# Fitting a helical minibinder to a phage protein

The site on this phage protein posed a problem of mixed chemistry. Its helices displayed leucine, isoleucine, methionine and phenylalanine among glutamate, glutamine, serine and arginine. Covering greasy side chains is generally favorable, but it also strips water from their polar neighbors, which then need new partners.

The target sequence: MKKVSEVEILSLTGLLKMENDAVIAQRAINVLITDEDLKRQGEASVLAAEGRIKALKKFIEENQEIIVREE

The starting minibinder, 83 residues long: MSFLEEAEEFVEEFAESDEDGSLEELLEAKEEFRELASEAAEEIVSDGEASIDEKIRALQRLMSAQSRFSSILVRRLLRKLSQ

The predicted pose of the binder on its target:
């Protein structure tokens, strides 16, 4: 079984935070866009980021040796 | 050159690399891009000469650059960690 180090997990968690922040920012910008083509582009960016977030979460869940959960 | 243009150029150069890089190099690239994007956002928002529409378009360009960077970065990081 392949192990992912604690340092690597922390690095991936930091990347997840960056992606979540980007989604929040992009959604805020999308509300302000009135041009339909530009708005469609911004919406596609949200979907892409959500896909990356899902992939990162799945990788972390499948490769963690120990899971620490918040309550 | 504006910080937005620097951020876009950074992503182009990052994308053109033949190798994924080490984990440390990828995380360093992440931090470098984050700093450029932060400076670009401040420059865009604070530009007293730009209309609201011009600022929105510039911010969307910045977010597009960030989306492209993240797509490449995530792929390379996961590939590296899967080896």
């Amino acid at each position: 079984m392949k192990k992912v180090s604690e340092v690597e997990i922390l690095s991936l968690t930091g990347l997840l935070k960056m992606e979540n922040d980007a989604v929040i920012a992009q959604r805020a910008i999308n509300v302000l866009i009135t041009d339909e083509d530009l708005k469609r582009q911004g919406e596609a960016s949200v979907l892409a980021a959500e896909g990356r977030i899902k992939a990162l979460k799945k990788f972390i869940e499948e490769n963690q040796e120990i899971i620490v959960r918040e309550e | 050159m504006s910080f937005l243009e620097e951020a876009e150029e950074f992503v182009e150069e990052f994308a053109e690399s033949d190798e994924d890089g080490s984990l440390e190099e990828l995380l360093e690239a992440k931090e470098e891009f984050r700093e450029l994007a932060s400076e670009a956002a401040e420059e865009i928002v604070s530009d007293g000469e730009a209309s609201i529409d011009e600022k929105i378009r510039a911010l969307q360009r910045l977010m597009s650059a960030q989306s492209r960077f993240s797509s490449i970065l995530v792929r390379r990081l996961l590939r590296k960690l899967s080896q």

All structures and changes in binding were computed, and none was checked by measurement. In the starting model, the binder's third helix ran along the site from Ile56 to Leu81, while its second helix met target Glu8, Ser11 and Met18. Each round applied substitutions, chosen by a script, to the running best binder.

## The middle of the third helix

Round 1 combined p.Gln66Ile and p.Ser70Leu. Binder Gln66 had grazed target Met18 and Ala22, while Ser70 had hydrogen-bonded to target Glu19 and rested against Arg52. The call was that predicted binding stayed about flat, so the starting design was kept. Ile66 only brushed target Ala22, and Leu70 lay against Glu19 without a hydrogen bond. New contacts elsewhere, including a bond from binder Ser67 to target Ser45, may have offset that loss.

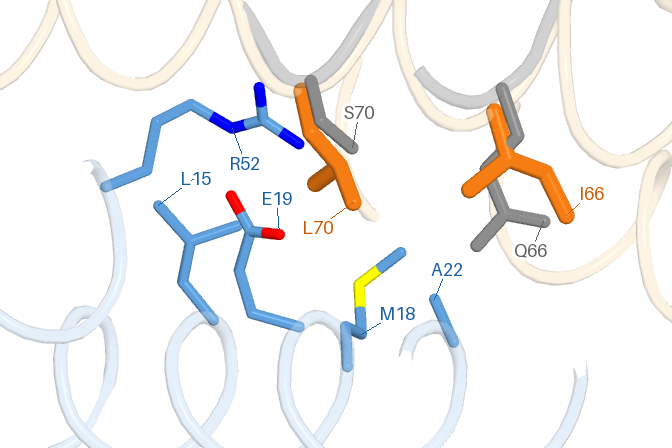
The sites of p.Ser70Leu and p.Gln66Ile, with old side chains in gray, new ones in orange, and target Leu15, Met18, Glu19, Ala22 and Arg52 in blue. The close-ups each come from a single predicted structure, whose polar contacts are dashed; the text follows the consensus of the predictions, so the two can differ.

Round 2 made p.Leu27Glu, p.Ser67His and p.Val74Thr. On the target, the leucine had touched Ser11, the serine had skimmed Ser45 and Arg52, and the valine had met Leu15, Arg52 and Leu56. Together the substitutions yielded a tighter predicted binder, which became the running best. His67 reached target Ala22 and Ser45 and hydrogen-bonded to Gln26. Thr74, shaped like valine but carrying a hydroxyl, stayed against target Arg52 and Leu56 and took over the bond to Glu19 from binder Ser70. Glu27 found no steady partner. Combining packing with polar pairing plausibly helped, though no substitution could be credited alone.

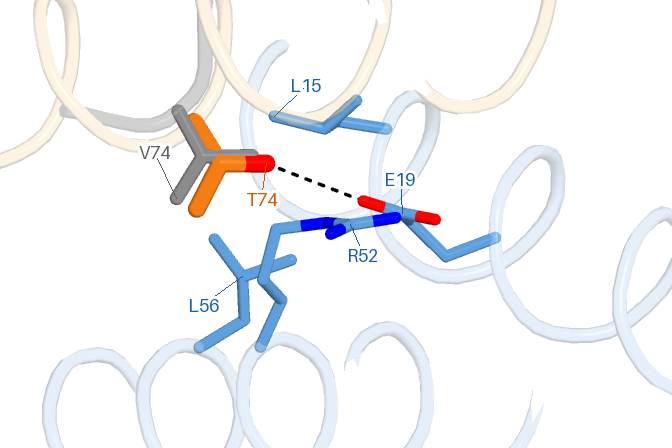
The p.Val74Thr substitution beside target Leu15, Glu19, Arg52 and Leu56.

## Toward the ends of the third helix

Round 3 introduced p.Ile56Thr, p.Arg57Lys and p.Leu78Phe. Binder Ile56 had covered target Leu32 and Ile33, Arg57 had just reached target Leu38, and Leu78 had nestled against target Ala55, Leu56 and Phe59. Against the running best, the prediction was far worse. No reliable complex emerged. Lost hydrophobic cover at one end or crowding at the other could have been responsible.

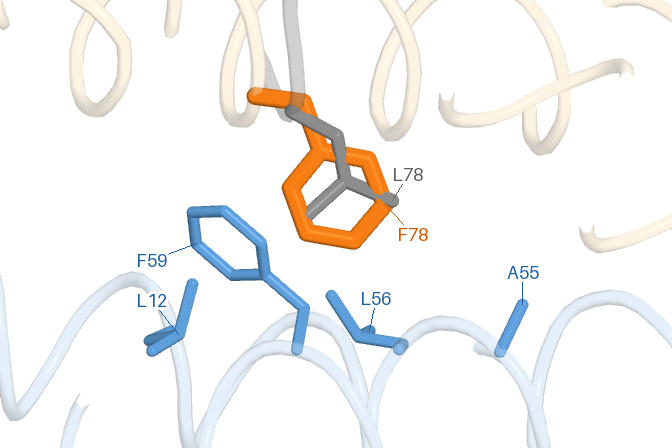
The p.Leu78Phe substitution with target Leu12, Ala55, Leu56 and Phe59.

Round 4 paired p.Gln60Thr with p.Ser70Trp. The glutamine had hydrogen-bonded to target Gln26 and leaned on Leu38, and the serine had touched target Glu19. The pair was classified as strongly reducing predicted affinity, and the binder could not be placed with confidence. Threonine may have been too short to reach target Gln26, or tryptophan too large to fit.

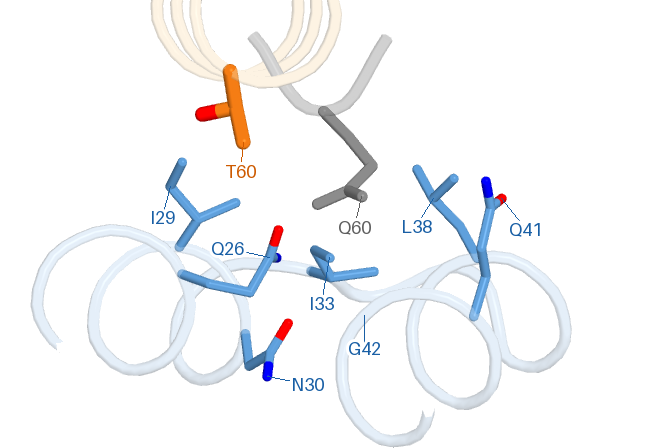
The p.Gln60Thr site, with the variant laid onto the earlier pose, near target Gln26, Ile29, Ile33 and Leu38.

Round 5 brought p.Ser71Gln, p.Thr74Ile and p.Leu81Phe. Binder Ser71 had contacted target Arg52, Thr74 had bonded to target Glu19, and Leu81 had sat among target Glu8, Leu12 and Phe59. The computed verdict was a greatly impaired binder, with no trustworthy pose to inspect. Isoleucine lacked threonine's hydroxyl, and all the replacements added bulk, so several causes were possible.

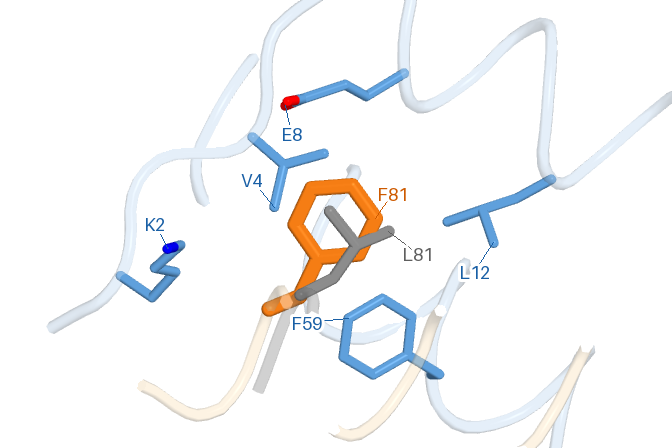
The p.Leu81Phe substitution among target Lys2, Val4, Glu8, Leu12 and Phe59.

## The second helix and its neighbors

Round 6 tested p.Ala41Lys alone, at a second-helix position with no steady target contact. It probably improved binding greatly, according to the prediction, and was carried forward. Lys41 made no steady contact either, but the interface shifted. Binder Leu23 met target Glu8 and binder Glu27 hydrogen-bonded to target Ser11, while the binder's Phe3, Phe10 and Glu13 let go. The added charge may have indirectly favored this arrangement, but the contacts did not show how.

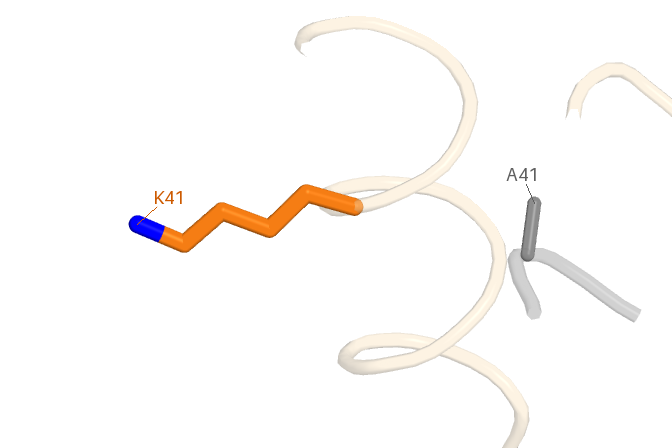
The p.Ala41Lys site, with the old binder laid onto the new pose and no target residue near enough to draw.

Round 7 combined p.Ile56His, p.His67Ile and p.Leu81Phe. On the target, the isoleucine had covered Leu32 and Ile33, the histidine had bonded to Gln26 and touched Ser45, and the leucine had met Glu8, Leu12 and Phe59. The call was that predicted binding fell steeply, and no dependable pose was found. A polar ring on a greasy patch, a missing hydrogen bond and extra bulk were all plausible causes.

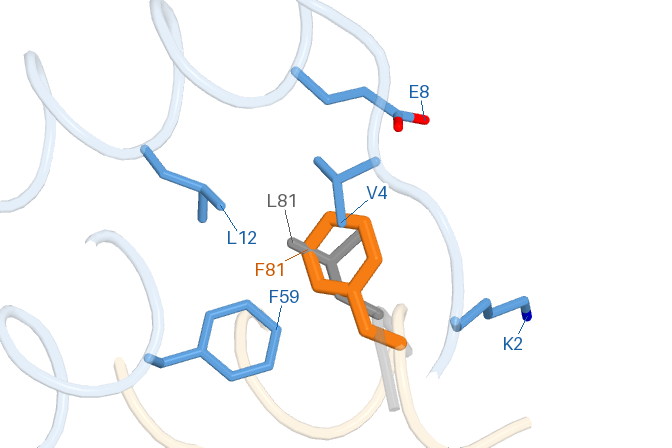
The p.Leu81Phe site with target Lys2, Val4, Glu8, Leu12 and Phe59.

Round 8 made p.Glu27Leu, p.Leu73Phe and p.Thr74Val. Binder Glu27 and Thr74 had hydrogen-bonded to target Ser11 and Glu19, respectively, and Leu73 had rested on target Leu15. The set yielded a far looser binder in the model. Phe73 and Val74 both reached target Leu15, but Leu27 scarcely met Ser11, and binder Lys30 and Phe69 left target Met18. Hydrophobic contact apparently failed to replace the hydrogen bonds, although the new ring may also have contributed.

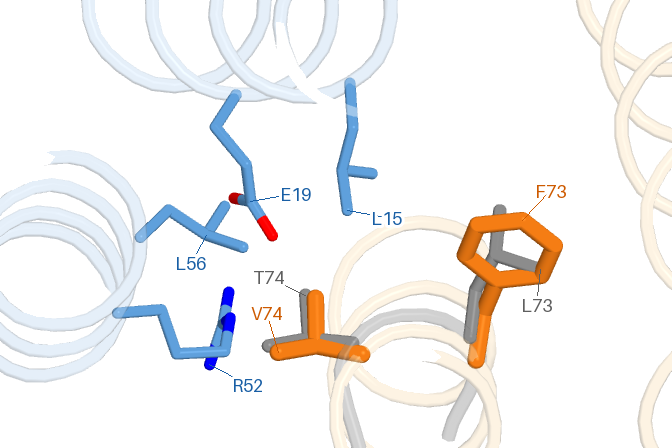
The p.Thr74Val and p.Leu73Phe substitutions facing target Leu15, Glu19, Arg52 and Leu56.

Round 9 paired p.Leu23Met with p.Gln66Tyr. The leucine had lain against target Val7 and Glu8, and the glutamine against target Ala22. Relative to the running best, predicted binding was worse. Met23 kept only target Glu8, Tyr66 added target Met18, and binder Thr74 exchanged target Arg52 for Leu15. The new contacts may have been worth less than those surrendered.

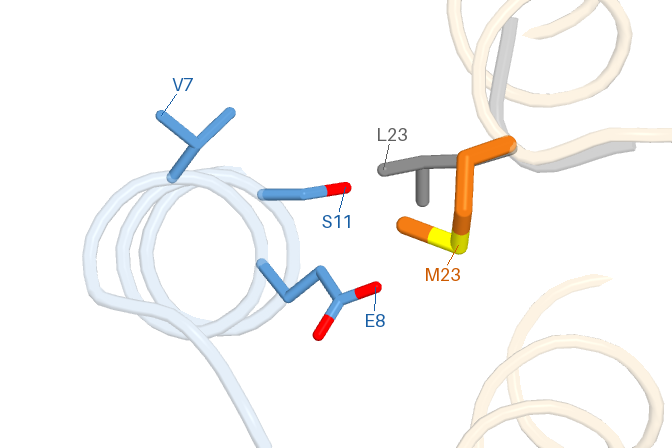
The p.Leu23Met substitution near target Val7, Glu8 and Ser11.

Round 10 made p.Arg34Lys, replacing an arginine with no steady target partner. It was classified as roughly neutral for predicted affinity and was not kept. Lys34 brushed target Met18, which binder Phe33 now also contacted. Conserving a positive charge at the rim presumably disturbed little.

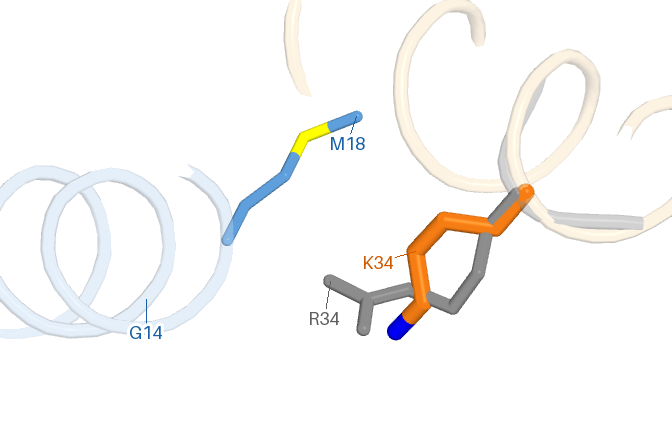
The p.Arg34Lys substitution with target Gly14 and Met18.

## Around target Gln26

Round 11 tested p.His67Asn. The histidine had hydrogen-bonded to target Gln26 and lain against Ser45. The verdict was a severe impairment of predicted binding. Asn67 bonded to target Arg52 instead, binder Leu23 and Glu27 lost their contacts, and binder Phe3, Glu6 and Phe10 moved in. Polarity alone seemed insufficient here, and histidine's reach and ring probably mattered too.

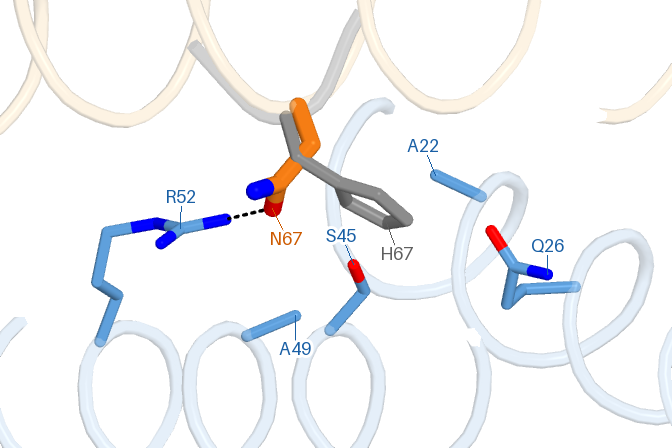
The p.His67Asn substitution amid target Ala22, Gln26, Ser45, Ala49 and Arg52.

Round 12 tested p.Gln60Leu, at the residue that had bonded to target Gln26 and touched Leu38. By the prediction, it probably impaired binding greatly, and the complex could not be modelled reliably. Leucine, like threonine earlier, lacked the terminal amide, which suggested that pairing with target Gln26 mattered despite the hydrophobic surroundings.

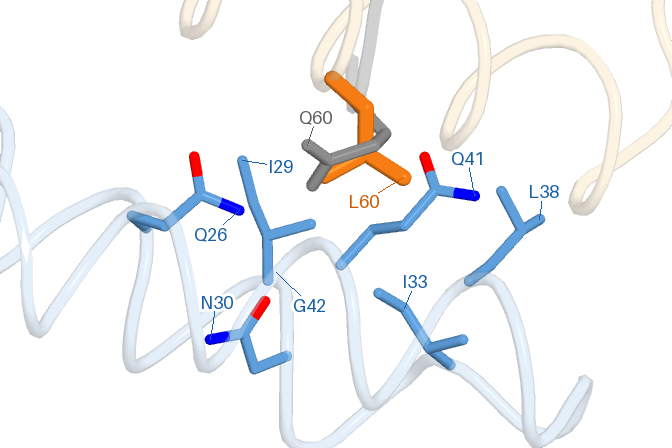
The p.Gln60Leu substitution near target Gln26, Ile29, Ile33 and Leu38.

## The flank from target Val7 to Met18

Round 13 introduced p.Lys30Trp, p.Arg34Val and p.Lys80Trp. Of the old residues, only Lys30 had a steady contact, with target Met18. The variant compared far worse with the running best in predicted binding, and its placement was uncertain. It shed positive charge and gained bulky rings, but there were no reliable contacts to identify the cause.

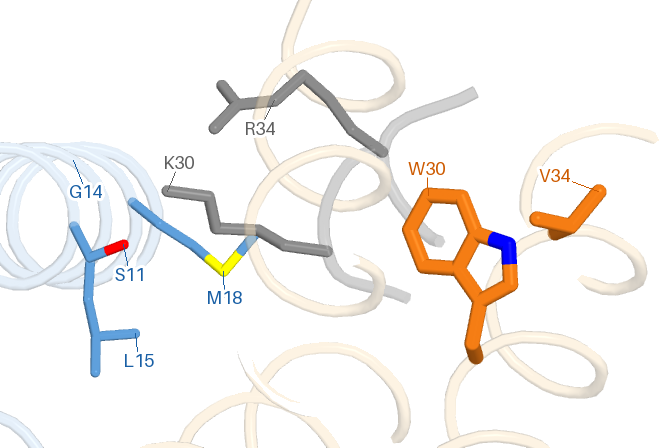
The p.Lys30Trp and p.Arg34Val sites, with the variant laid onto the earlier pose, beside target Ser11, Gly14, Leu15 and Met18.

Round 14 combined p.Leu23Arg, p.Arg34Ile and p.Phe69Arg. Binder Leu23 had covered target Val7 and Glu8, Arg34 had lacked a steady partner, and Phe69 had met target Met18. The computed classification was strongly affinity-reducing, without a credible pose. Putting charges where hydrophobic residues had packed may have disrupted the interface or the binder's own fold.

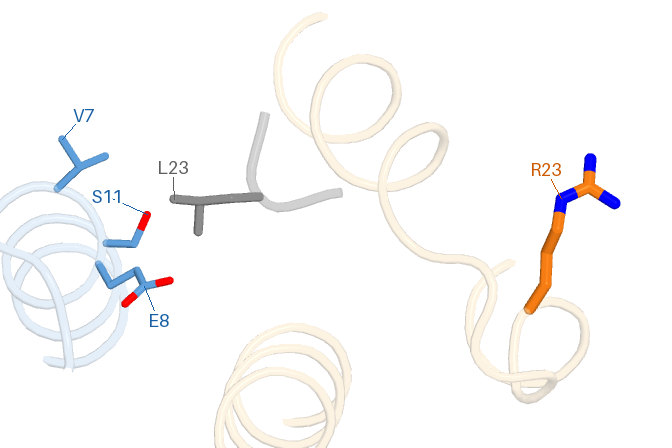
The p.Leu23Arg site, with the variant laid onto the earlier pose, near target Val7, Glu8 and Ser11.

## The center, near target Glu19 and Arg52

Round 15 paired p.Ser70Leu with p.Ser71Ala. These serines had touched target Glu19 and Arg52, respectively, without hydrogen-bonding to them. The predicted verdict was an improved binder, and both substitutions joined the running best. Leu70 spanned target Met18 and Glu19, Ala71 kept target Arg52, and binder His67 gained packing against target Gln26. Both new residues generally favor helices more than serine does. Unlike in round 1, Leu70 cost no hydrogen bond, since binder Thr74 now partnered target Glu19. That might explain the contrast, but the accompanying substitution also differed.

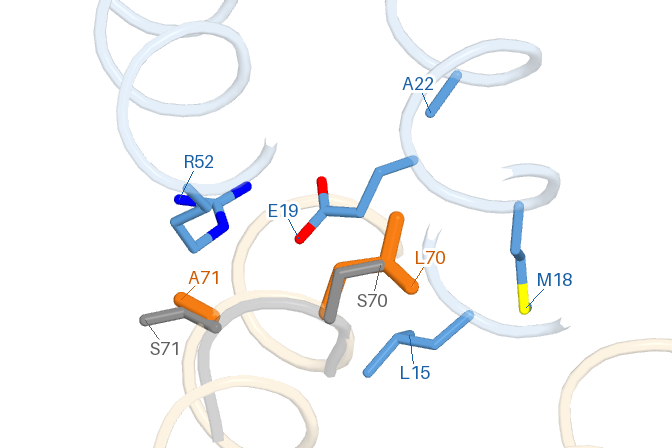
The p.Ser70Leu and p.Ser71Ala substitutions with target Leu15, Met18, Glu19, Ala22 and Arg52.

Round 16 made p.Thr74Tyr. The threonine had bonded to target Glu19 while touching Arg52 and Leu56. The substitution probably impaired binding, as modelled. Tyr74 spread over target Leu15, Arg52, Ala55 and Leu56 but did not bond to Glu19, and binder Glu27 lost its bond to target Ser11. Along with the valine and isoleucine variants, this suggested a preference for a hydroxyl close to the backbone.

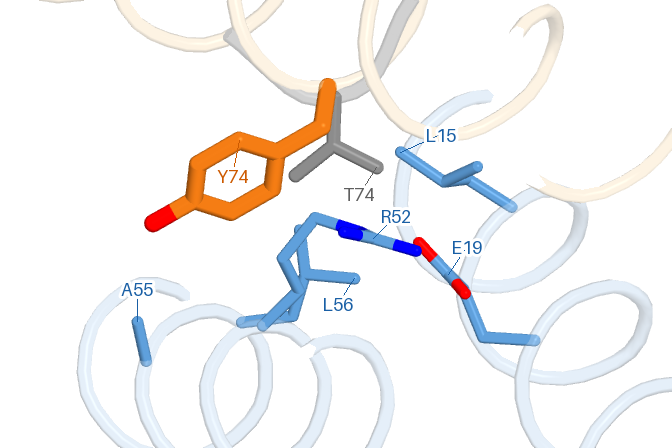
The p.Thr74Tyr substitution among target Leu15, Glu19, Arg52, Ala55 and Leu56.

Round 17 tested p.His67Tyr. The histidine had fitted among target Ala22, Gln26 and Ser45, hydrogen-bonding to Gln26. The call was that predicted binding went down. Tyr67 kept that packing, added target Ala49 and bonded to the backbone of Ala22 instead. The retained packing may explain why it cost less than asparagine, which had also given up the bond to target Gln26.

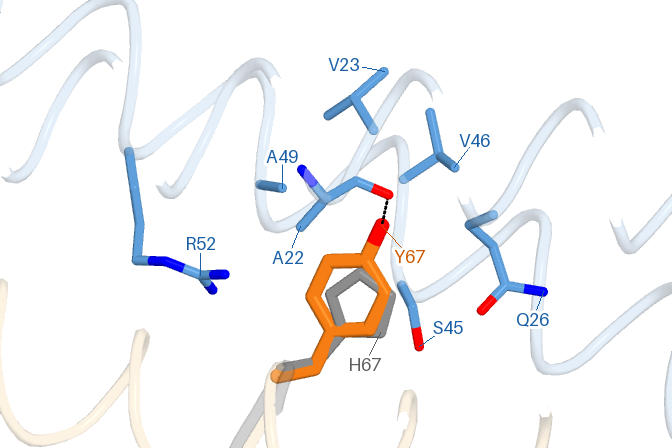
The p.His67Tyr substitution beside target Ala22, Gln26, Ser45 and Ala49.

## The edges, at target Ser11, Met18 and Phe59

Round 18 made p.Glu27His, where the glutamate had hydrogen-bonded to target Ser11. It yielded a looser predicted binder. His27 only grazed that serine, while binder Arg34 picked up target Met18. Histidine, like leucine in round 8, apparently could not substitute for the flexible carboxylate.

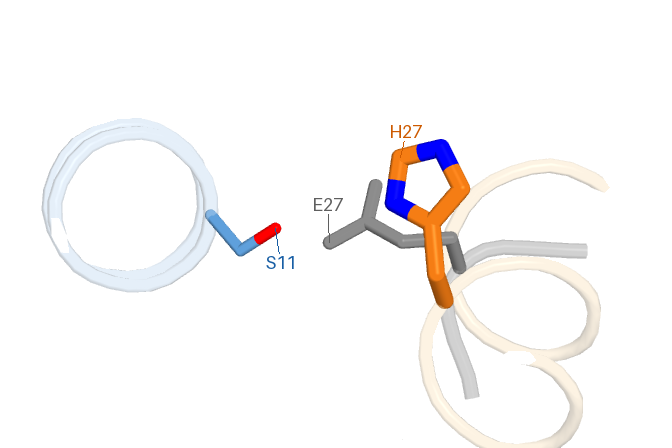
The p.Glu27His substitution opposite target Ser11.

Round 19 paired p.Lys30Leu with p.Leu78Met. The lysine had rested on target Met18, and the leucine on target Ala55, Leu56 and Phe59. Set against the running best, predicted binding was far worse. Met78 kept the same partners and Leu30 added target Leu15, but binder His67 and Thr74 lost packing against target Gln26 and Arg52, respectively. The center may have loosened, though the contacts did not explain so large a drop.

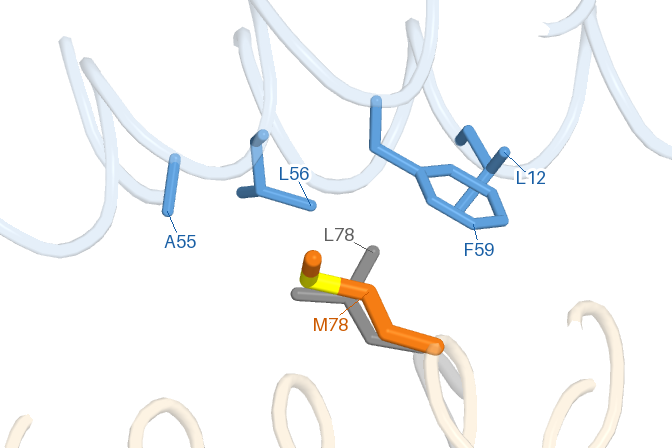
The p.Leu78Met substitution with target Leu12, Ala55, Leu56 and Phe59.

## The whole interface

The best design overall came from round 15 and was predicted to bind far better than the start, with a confidently modelled interface. It carried p.Leu27Glu, p.Ala41Lys, p.Ser67His, p.Ser70Leu, p.Ser71Ala and p.Val74Thr.

Its sequence: MSFLEEAEEFVEEFAESDEDGSLEELEEAKEEFRELASEAKEEIVSDGEASIDEKIRALQRLMSAQHRFLAILTRRLLRKLSQ

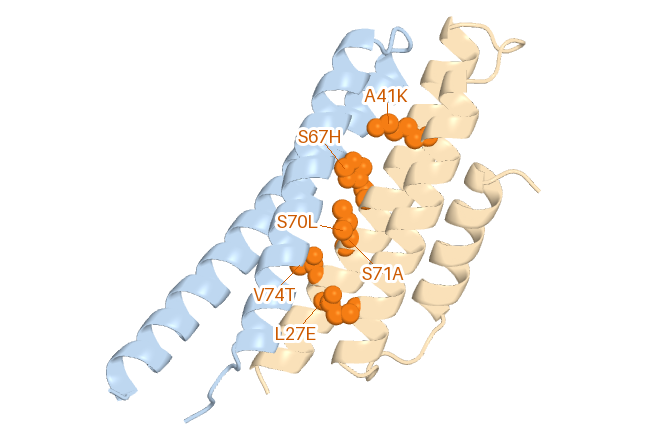
The final complex, with the target in pale blue, the binder in pale orange, and side chains that differ from the start as orange spheres.

The predictions favored a hydrophobic stripe along the binder's third helix. Ile56 covered target Leu32 and Ile33, and Met63 lay against target Ala22, Ala25, Gln26 and Ile29. Binder Leu73, Leu77, Leu78 and Leu81 covered the patch formed by target Leu12, Leu15, Leu56 and Phe59, although Met63 and Leu77 were never varied. Between these ends, binder Leu70 and Ala71 were favored as a pair.

They also favored polar side chains of a particular reach: Gln60 and His67 for target Gln26, Thr74 for target Glu19, and Glu27 for target Ser11. Every single substitution at these positions lowered predicted binding. On the binder's second helix, Leu23 and Lys30 supported the flank, and Lys41 helped without steady target contact.

The predictions argued against trading those hydrogen bonds for greasy or bulky side chains, even ones that touched more of the target. Less certainly, because the substitutions came in groups, they disfavored polar residues at binder positions 23, 56 and 69, and phenylalanine in place of the leucines at 73, 78 and 81.